# Mutating a minibinder against a YceI-like protein

The target is a lipid/polyisoprenoid-binding YceI-like domain-containing protein from Pseudonocardiaceae, possibly just one domain of it. The binder is a 77-residue miniprotein.

Target sequence: MSDPATTTGTVEIPAEGGYRIDPEHSTISFVTRHVFGLAPVRGTFSLAEGHIEVAEPLSASSARATIPAASVDTRNAARDTTVRSAQYLDAENHPHIGFVSTGLSHGDGGWVLNGELTVRGVTRPLAVRVERASAGGGTLRLRASAEVDRYAFGITAMKGMTGRRLTMTLAVTAVRSPE

Starting binder: SEEEEEQIKKGMLALVKALDMYPDIPAPPGSKKAKYLAKSPEEKEAAAREILKKVGFTDPKIIEKIIKLFQKYYPNQ

Backbone model:
Amino acid sequence: MSDPATTTGTVEIPAEGGYRIDPEHSTISFVTRHVFGLAPVRGTFSLAEGHIEVAEPLSASSARATIPAASVDTRNAARDTTVRSAQYLDAENHPHIGFVSTGLSHGDGGWVLNGELTVRGVTRPLAVRVERASAGGGTLRLRASAEVDRYAFGITAMKGMTGRRLTMTLAVTAVRSPE
Amino acid sequence: SEEEEEQIKKGMLALVKALDMYPDIPAPPGSKKAKYLAKSPEEKEAAAREILKKVGFTDPKIIEKIIKLFQKYYPNQ
């Protein structure tokens, strides 16, 4: 209980400067549980763009990212159509899910990137736990996690039958920006 | 009770599986879901009861609670 030693990775400190997120080598995965927790549903989102600024001190670092709402992929086209619809993400009217960090802190469980997530036009706080970071050759690779509560964004369709909380796993590659 | 709630949840899953009534999947023409949604209210209830009995639910109070909860999500319209 006091020492969650598994999966806790090493966080290497990258060189100061700007890093551009590489969408082709970055993945956002999620899992939620439908039917009162009895039916897992897994899927992904893509990253359209993003930027990480590594600062000194490291706690002054920042990040932002844009995620196309329409990029949801549960490997089921009919489900994906429903998830994009007005009852859920409303991707036609809200095509971009956005994250803008507000602070980076180090605590008991490691590094936490706090920020604001915007989904369906609603902005709420989100804590992103950085579990691994490696840096080398101008490349930054991160693994992080977060929990998203869709009700906080007003996405309340089919309570109980559609999962409320999504566990997000992020695998992010970012390349040092020349300018 | 907690045991009763668990039975009701399992009954809901049984109906969803048997009828393809997944909440986030549309009902295209010809699908199991579409065929179920086209039934009369009496036929819908009879189909749900038959499924529940087939998978092993025997307690009438539990069956009624499952049916009532299912109809909350998929009304007989």

The site combines a hydrophobic stretch of the target (V35, F36 and L38, next to H34), a methionine-rich loop (M158 to T162) and a helix bearing A78, R79 and T82. Binder helices 1 and 4 meet the hydrophobic residues, while the binder loop from P23 to P26 reaches the target helix.

All structures and binding changes here are computed predictions, not experimental observations. Each round mutates the best design so far, called the reference, and is compared with it.

## Round 1: K9->R and M12->T

The K9->R, M12->T mutant looks like a large step backward in predicted binding. In helix 1 of the reference, both residues lie against target F36, and M12 also meets target M161. The mutant has no reliable pose. Short, polar threonine may cover these greasy side chains poorly, though arginine could share the blame.

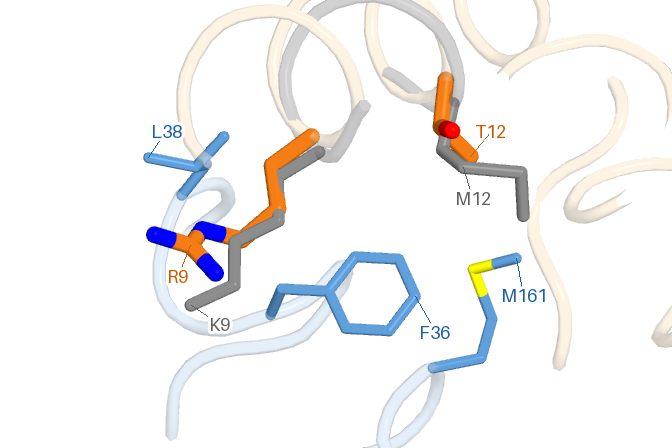
K9->R and M12->T near target F36, L38 and M161, with old side chains in gray, new ones in orange and target residues in blue. Dashes in these pictures mark polar contacts in a single prediction; the discussion ignores those that don't recur across predictions.

## Round 2: K9->E and M12->Y

The predicted binding outcome for K9->E with M12->Y is a heavy loss. No dependable pose emerges. Glutamate shortens the carbon chain that lysine offers target F36, and tyrosine is bulkier and stiffer than methionine, so either could spoil the fit.

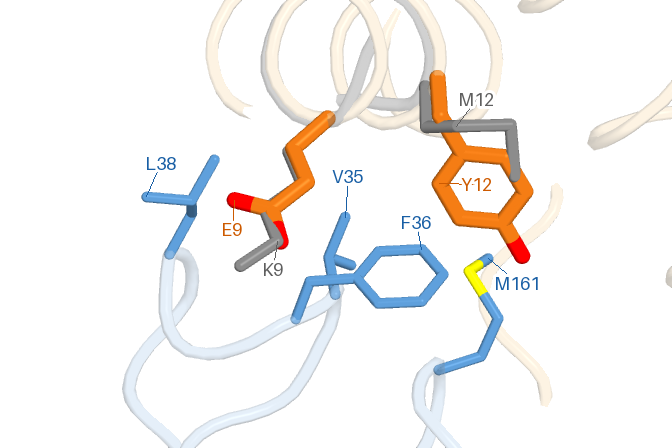
K9->E and M12->Y, overlaid on the reference pose, near target V35, F36, L38 and M161.

## Round 3: K39->M

With K39->M, the binder's modelled hold on the target is essentially unchanged. Neither side chain at this loop position makes lasting contact with the target, which probably explains why the charge is dispensable. The reference keeps K39.

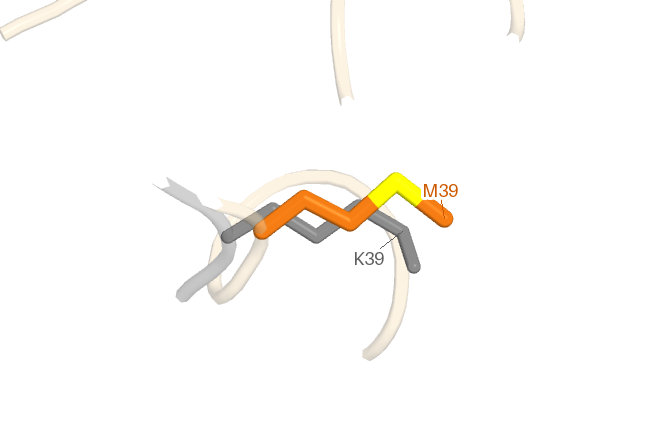
K39->M, with no target residue close enough to draw.

## Round 4: V55->A

After V55->A, predicted affinity stays about where it was. This helix 3 position is off the interface with either residue, so trimming it costs no target contact. The mutation is not kept.

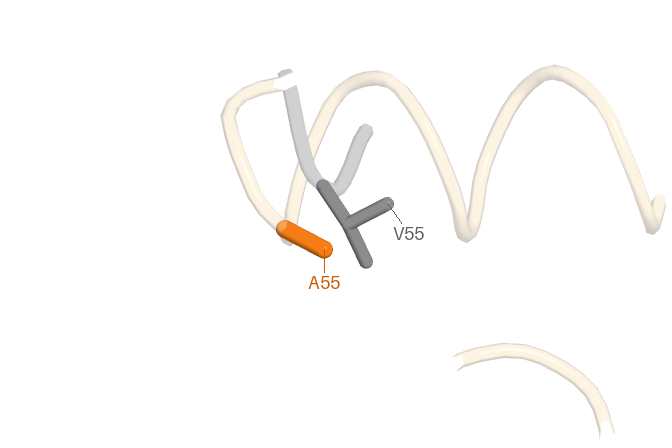
V55->A, with no target residue in range.

## Round 5: L13->Q and Y73->L

The L13->Q, Y73->L mutant looks like a major setback in the predictions. Binder L13 normally nestles against target V35 and L38. Binder Y73, in helix 4, touches target F36, M158, K159 and M161 and hydrogen-bonds to the K159 backbone. The mutant's placement is uncertain, but glutamine brings polarity to a greasy patch, and leucine lacks both ring and hydroxyl.

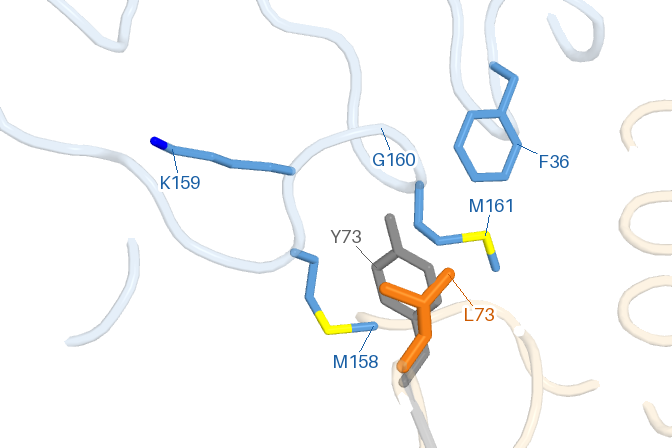
Y73->L, overlaid on the reference pose, near target F36 and M158 to M161.

## Round 6: L13->K and Y73->E

For L13->K with Y73->E, the computed outcome is a steep loss of binding. Again the pose is unresolved. Both mutations put charges where the reference meets hydrophobic side chains, and shedding their water would probably be costly.

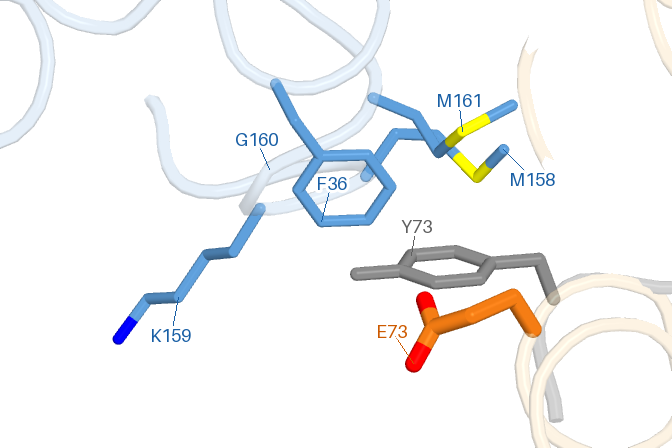
Y73->E, overlaid on the reference pose, beside target F36 and M158 to M161.

## Round 7: Y73->H

With Y73->H, the predicted grip loosens. This single mutation shows that the position matters in its own right. There is no trustworthy pose to inspect, but the smaller, more polar histidine may be unable to reach the target K159 backbone as tyrosine does.

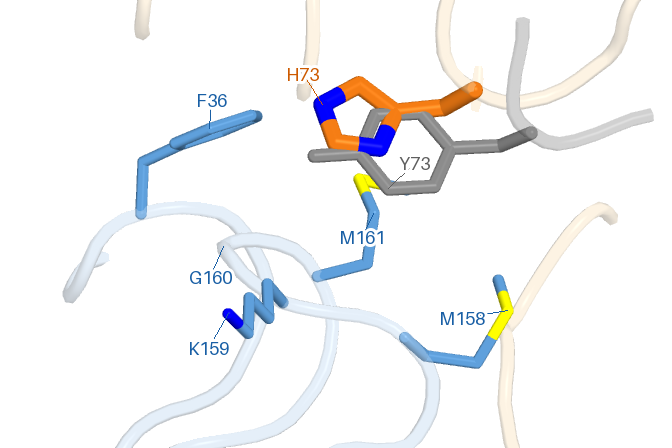
Y73->H near target F36 and M158 to M161.

## Round 8: K9->R and L13->I

Given K9->R and L13->I, affinity is expected to decrease. Both are conservative, yet the pose becomes uncertain. Isoleucine branches closer to the backbone than leucine and may fit target V35 and L38 less well, or arginine may sit poorly on target F36.

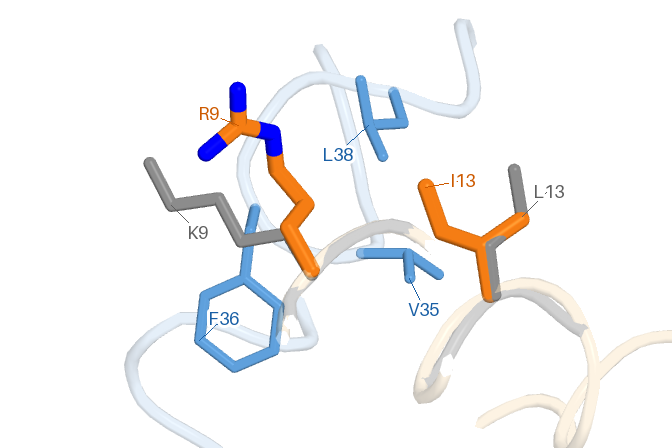
K9->R and L13->I, overlaid on the reference pose, near target V35, F36 and L38.

## Round 9: D20->G and Q77->N

The D20->G, Q77->N mutant looks like an improvement in predicted binding. Neither loop position holds a steady target contact before or after, but binder P23 now rests against target T162. Glycine's flexibility might let the nearby loop settle differently, although the two mutations cannot be separated. Both enter the reference.

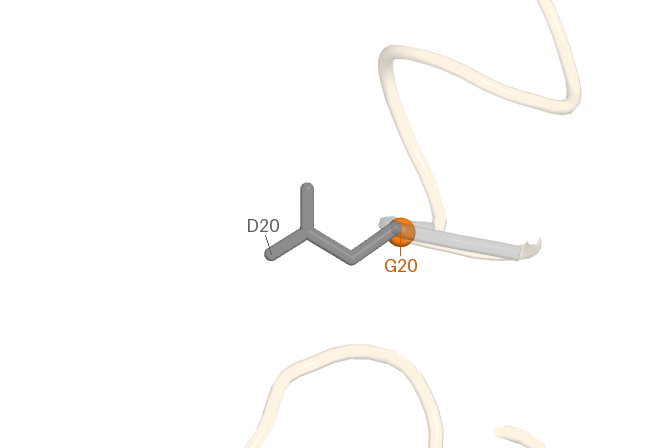
D20->G, with no target residue near enough to show.

## Round 10: I25->E and P26->D

The modelled binding outcome for I25->E with P26->D is a severe loss. In the reference, I25 leans on target R79 and P26 on target A78, whereas the mutant has no credible pose. Acids might seem suited to an arginine's neighborhood, but these remove nonpolar surface and proline's rigidity, and may repel binder D24.

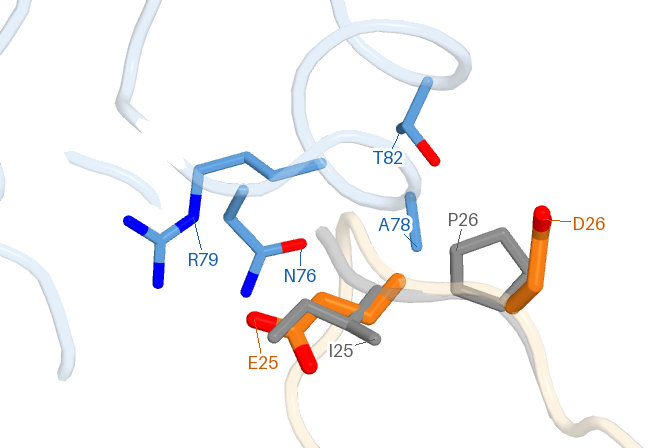
I25->E and P26->D, overlaid on the reference pose, near target N76, A78, R79 and T82.

## Round 11: K17->E and Y22->E

With K17->E and Y22->E, the predicted hold tightens. Neither original residue has a steady target contact, nor does E17 in helix 1. E22 only grazes target R79, while binder D24 gains contact with target T162. Extra negative charge may complement R79 without sacrificing existing packing, though neither mutation can be credited alone. Both are carried forward.

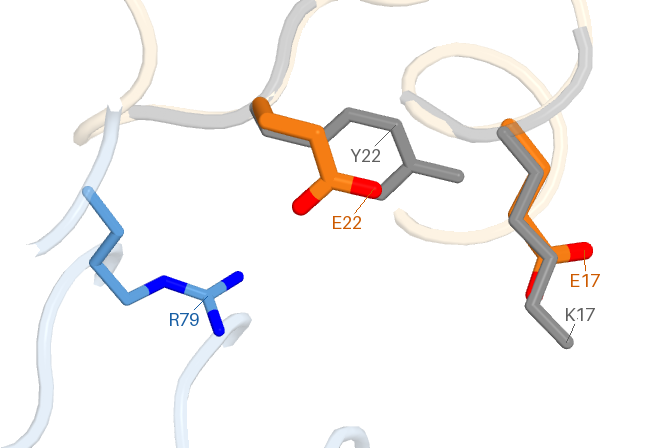
Y22->E and K17->E, shown with target R79.

## Round 12: L13->Y and L69->W

Under L13->Y and L69->W, predicted affinity falls sharply. Binder L13 fits against target V35 and L38, and L69, in helix 4, against target F36. The mutant cannot be placed reliably, perhaps because large aromatic rings crowd spaces that leucine already fills.

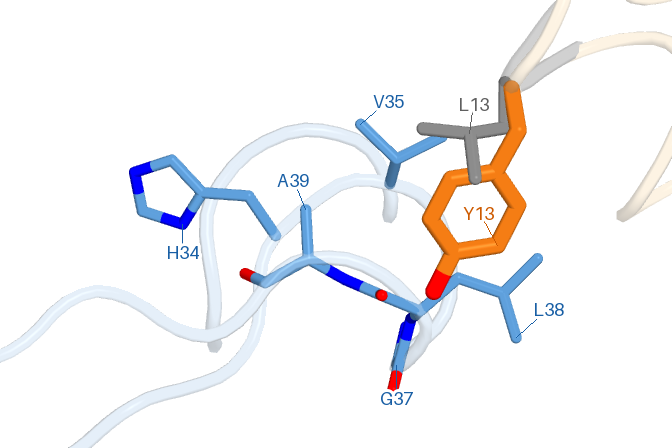
L13->Y, overlaid on the reference pose, near target H34, V35, L38 and A39.

## Round 13: Y73->F

The Y73->F mutant looks like a step backward for predicted binding. Phenylalanine keeps the ring's contacts with target F36, M158, K159 and M161, but the hydrogen bond to the K159 backbone disappears. Since only the hydroxyl is removed, that bond is the likely reason tyrosine does better.

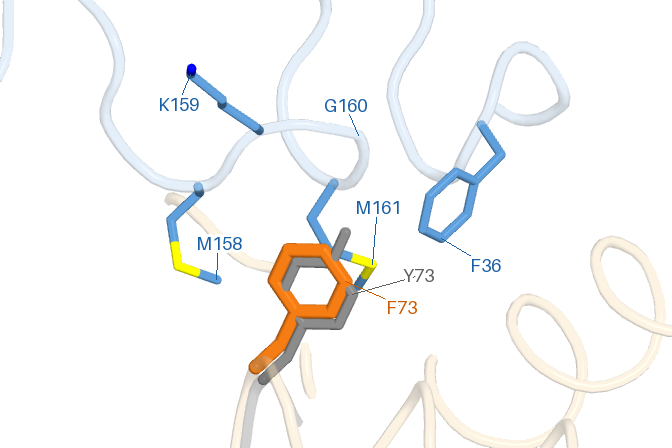
Y73->F beside target F36 and M158 to M161.

## Round 14: D24->M and P26->Y

For D24->M with P26->Y, the predicted result is a large loss of binding. Binder D24 forms a salt bridge with target R79, a hydrogen bond to H34 and a backbone hydrogen bond with T82. M24 merely rests on R79 and T82, while Y26 keeps the target A78 contact and adds T81.

Nearby, binder I25 shifts from target R79 to Q87, and the loop loses target T162. Binder E22 gains a salt bridge with R79, but that apparently cannot make up for the lost polar network and altered packing.

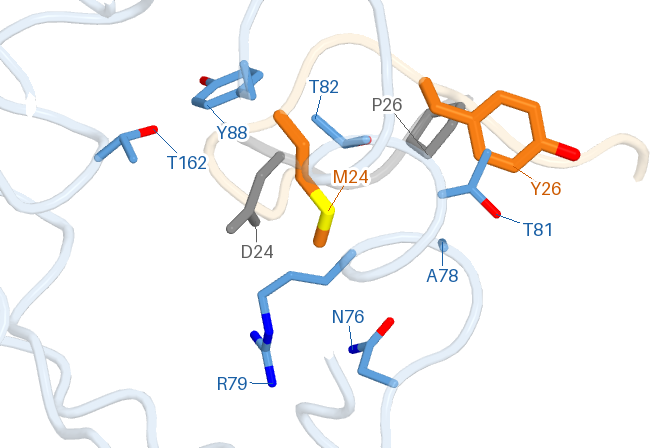
D24->M and P26->Y near target A78, R79, T81, T82 and T162.

## Round 15: L13->F and D24->G

With L13->F and D24->G, the computed hold weakens greatly. No convincing pose remains. Glycine removes the carboxylate that pairs with target R79, and phenylalanine may fit poorly against target V35 and L38, so both parts of the interface could suffer.

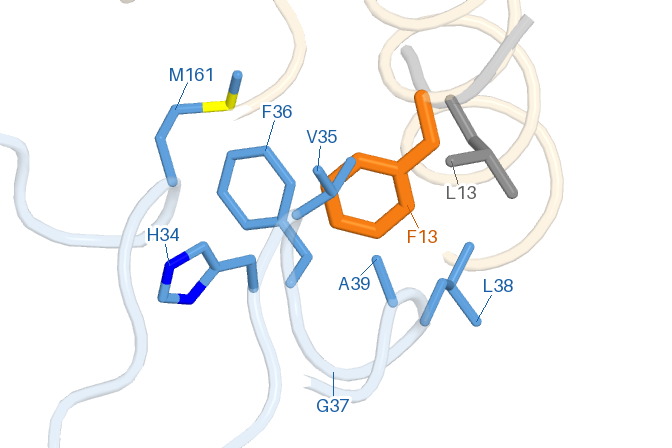
L13->F, overlaid on the reference pose, near target V35, F36, L38 and M161.

## Round 16: P28->Q

Following P28->Q, predicted affinity rises substantially. The loop proline has no steady target contact, and glutamine only brushes target A78, while binder Y73 stops packing against target K159. These contacts do not explain the gain, though removing proline might relax the loop. Q28 joins the reference.

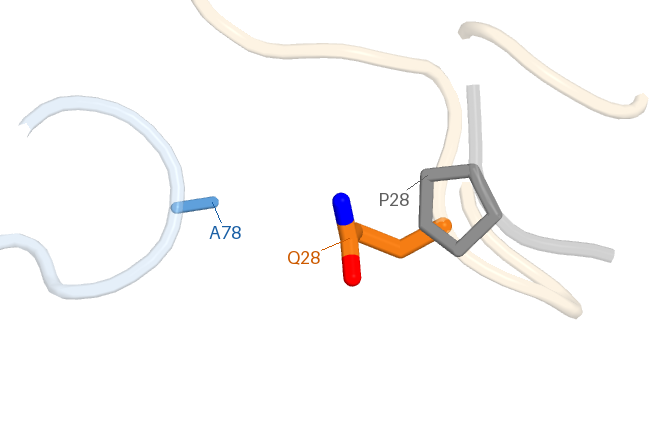
P28->Q beside target A78.

## Round 17: K39->M and I51->V

The K39->M, I51->V mutant looks like a wash in predicted binding. Neither the loop position nor the helix 3 position engages the target steadily, before or after. The reference stays as it is.

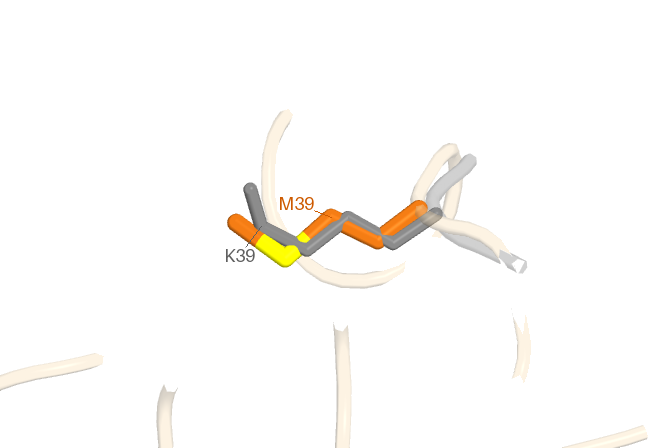
K39->M, with no target residue within drawing distance.

## The resulting design

The best design comes from round 16 and carries K17->E, D20->G, Y22->E, P28->Q and Q77->N. Its modelled interface is confident, and its predicted binding is far better than at the start.

Final binder: SEEEEEQIKKGMLALVEALGMEPDIPAQPGSKKAKYLAKSPEEKEAAAREILKKVGFTDPKIIEKIIKLFQKYYPNN

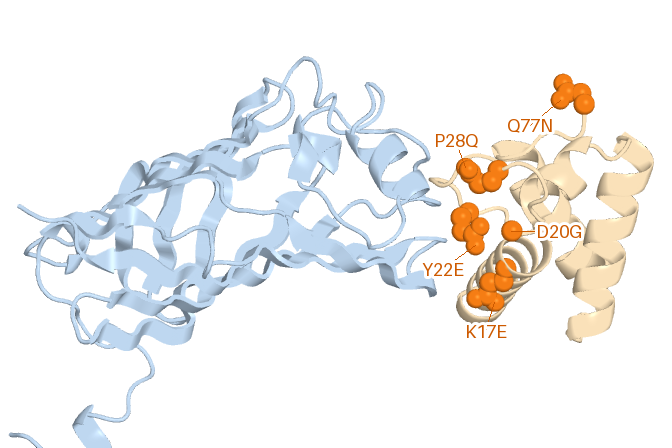
The whole final complex, with the target in pale blue, the binder in pale orange and side chains that differ from the start as orange spheres.

## What this target wants

The predictions favor covering target V35, F36, L38 and M161 with mostly medium-sized hydrophobic side chains: binder M12, L13, V16 and L69, alongside the carbon chain of K9 and the ring of Y74. Binder position 73 favors tyrosine, whose ring meets target F36 and M161 while its hydroxyl reaches the K159 backbone. In the binder loop, they favor aspartate at 24, facing target H34, R79 and T82, flanked by nonpolar P23, I25 and P26.

Avoid charges or large rings in place of the helices' hydrophobic contacts, acids at binder positions 25 and 26, and loss of D24, remembering that most of this evidence comes from paired mutations. The predicted gains come from positions with little or no direct contact, mostly around the binding loop, so the predictions favor keeping the contact residues and tuning their surroundings.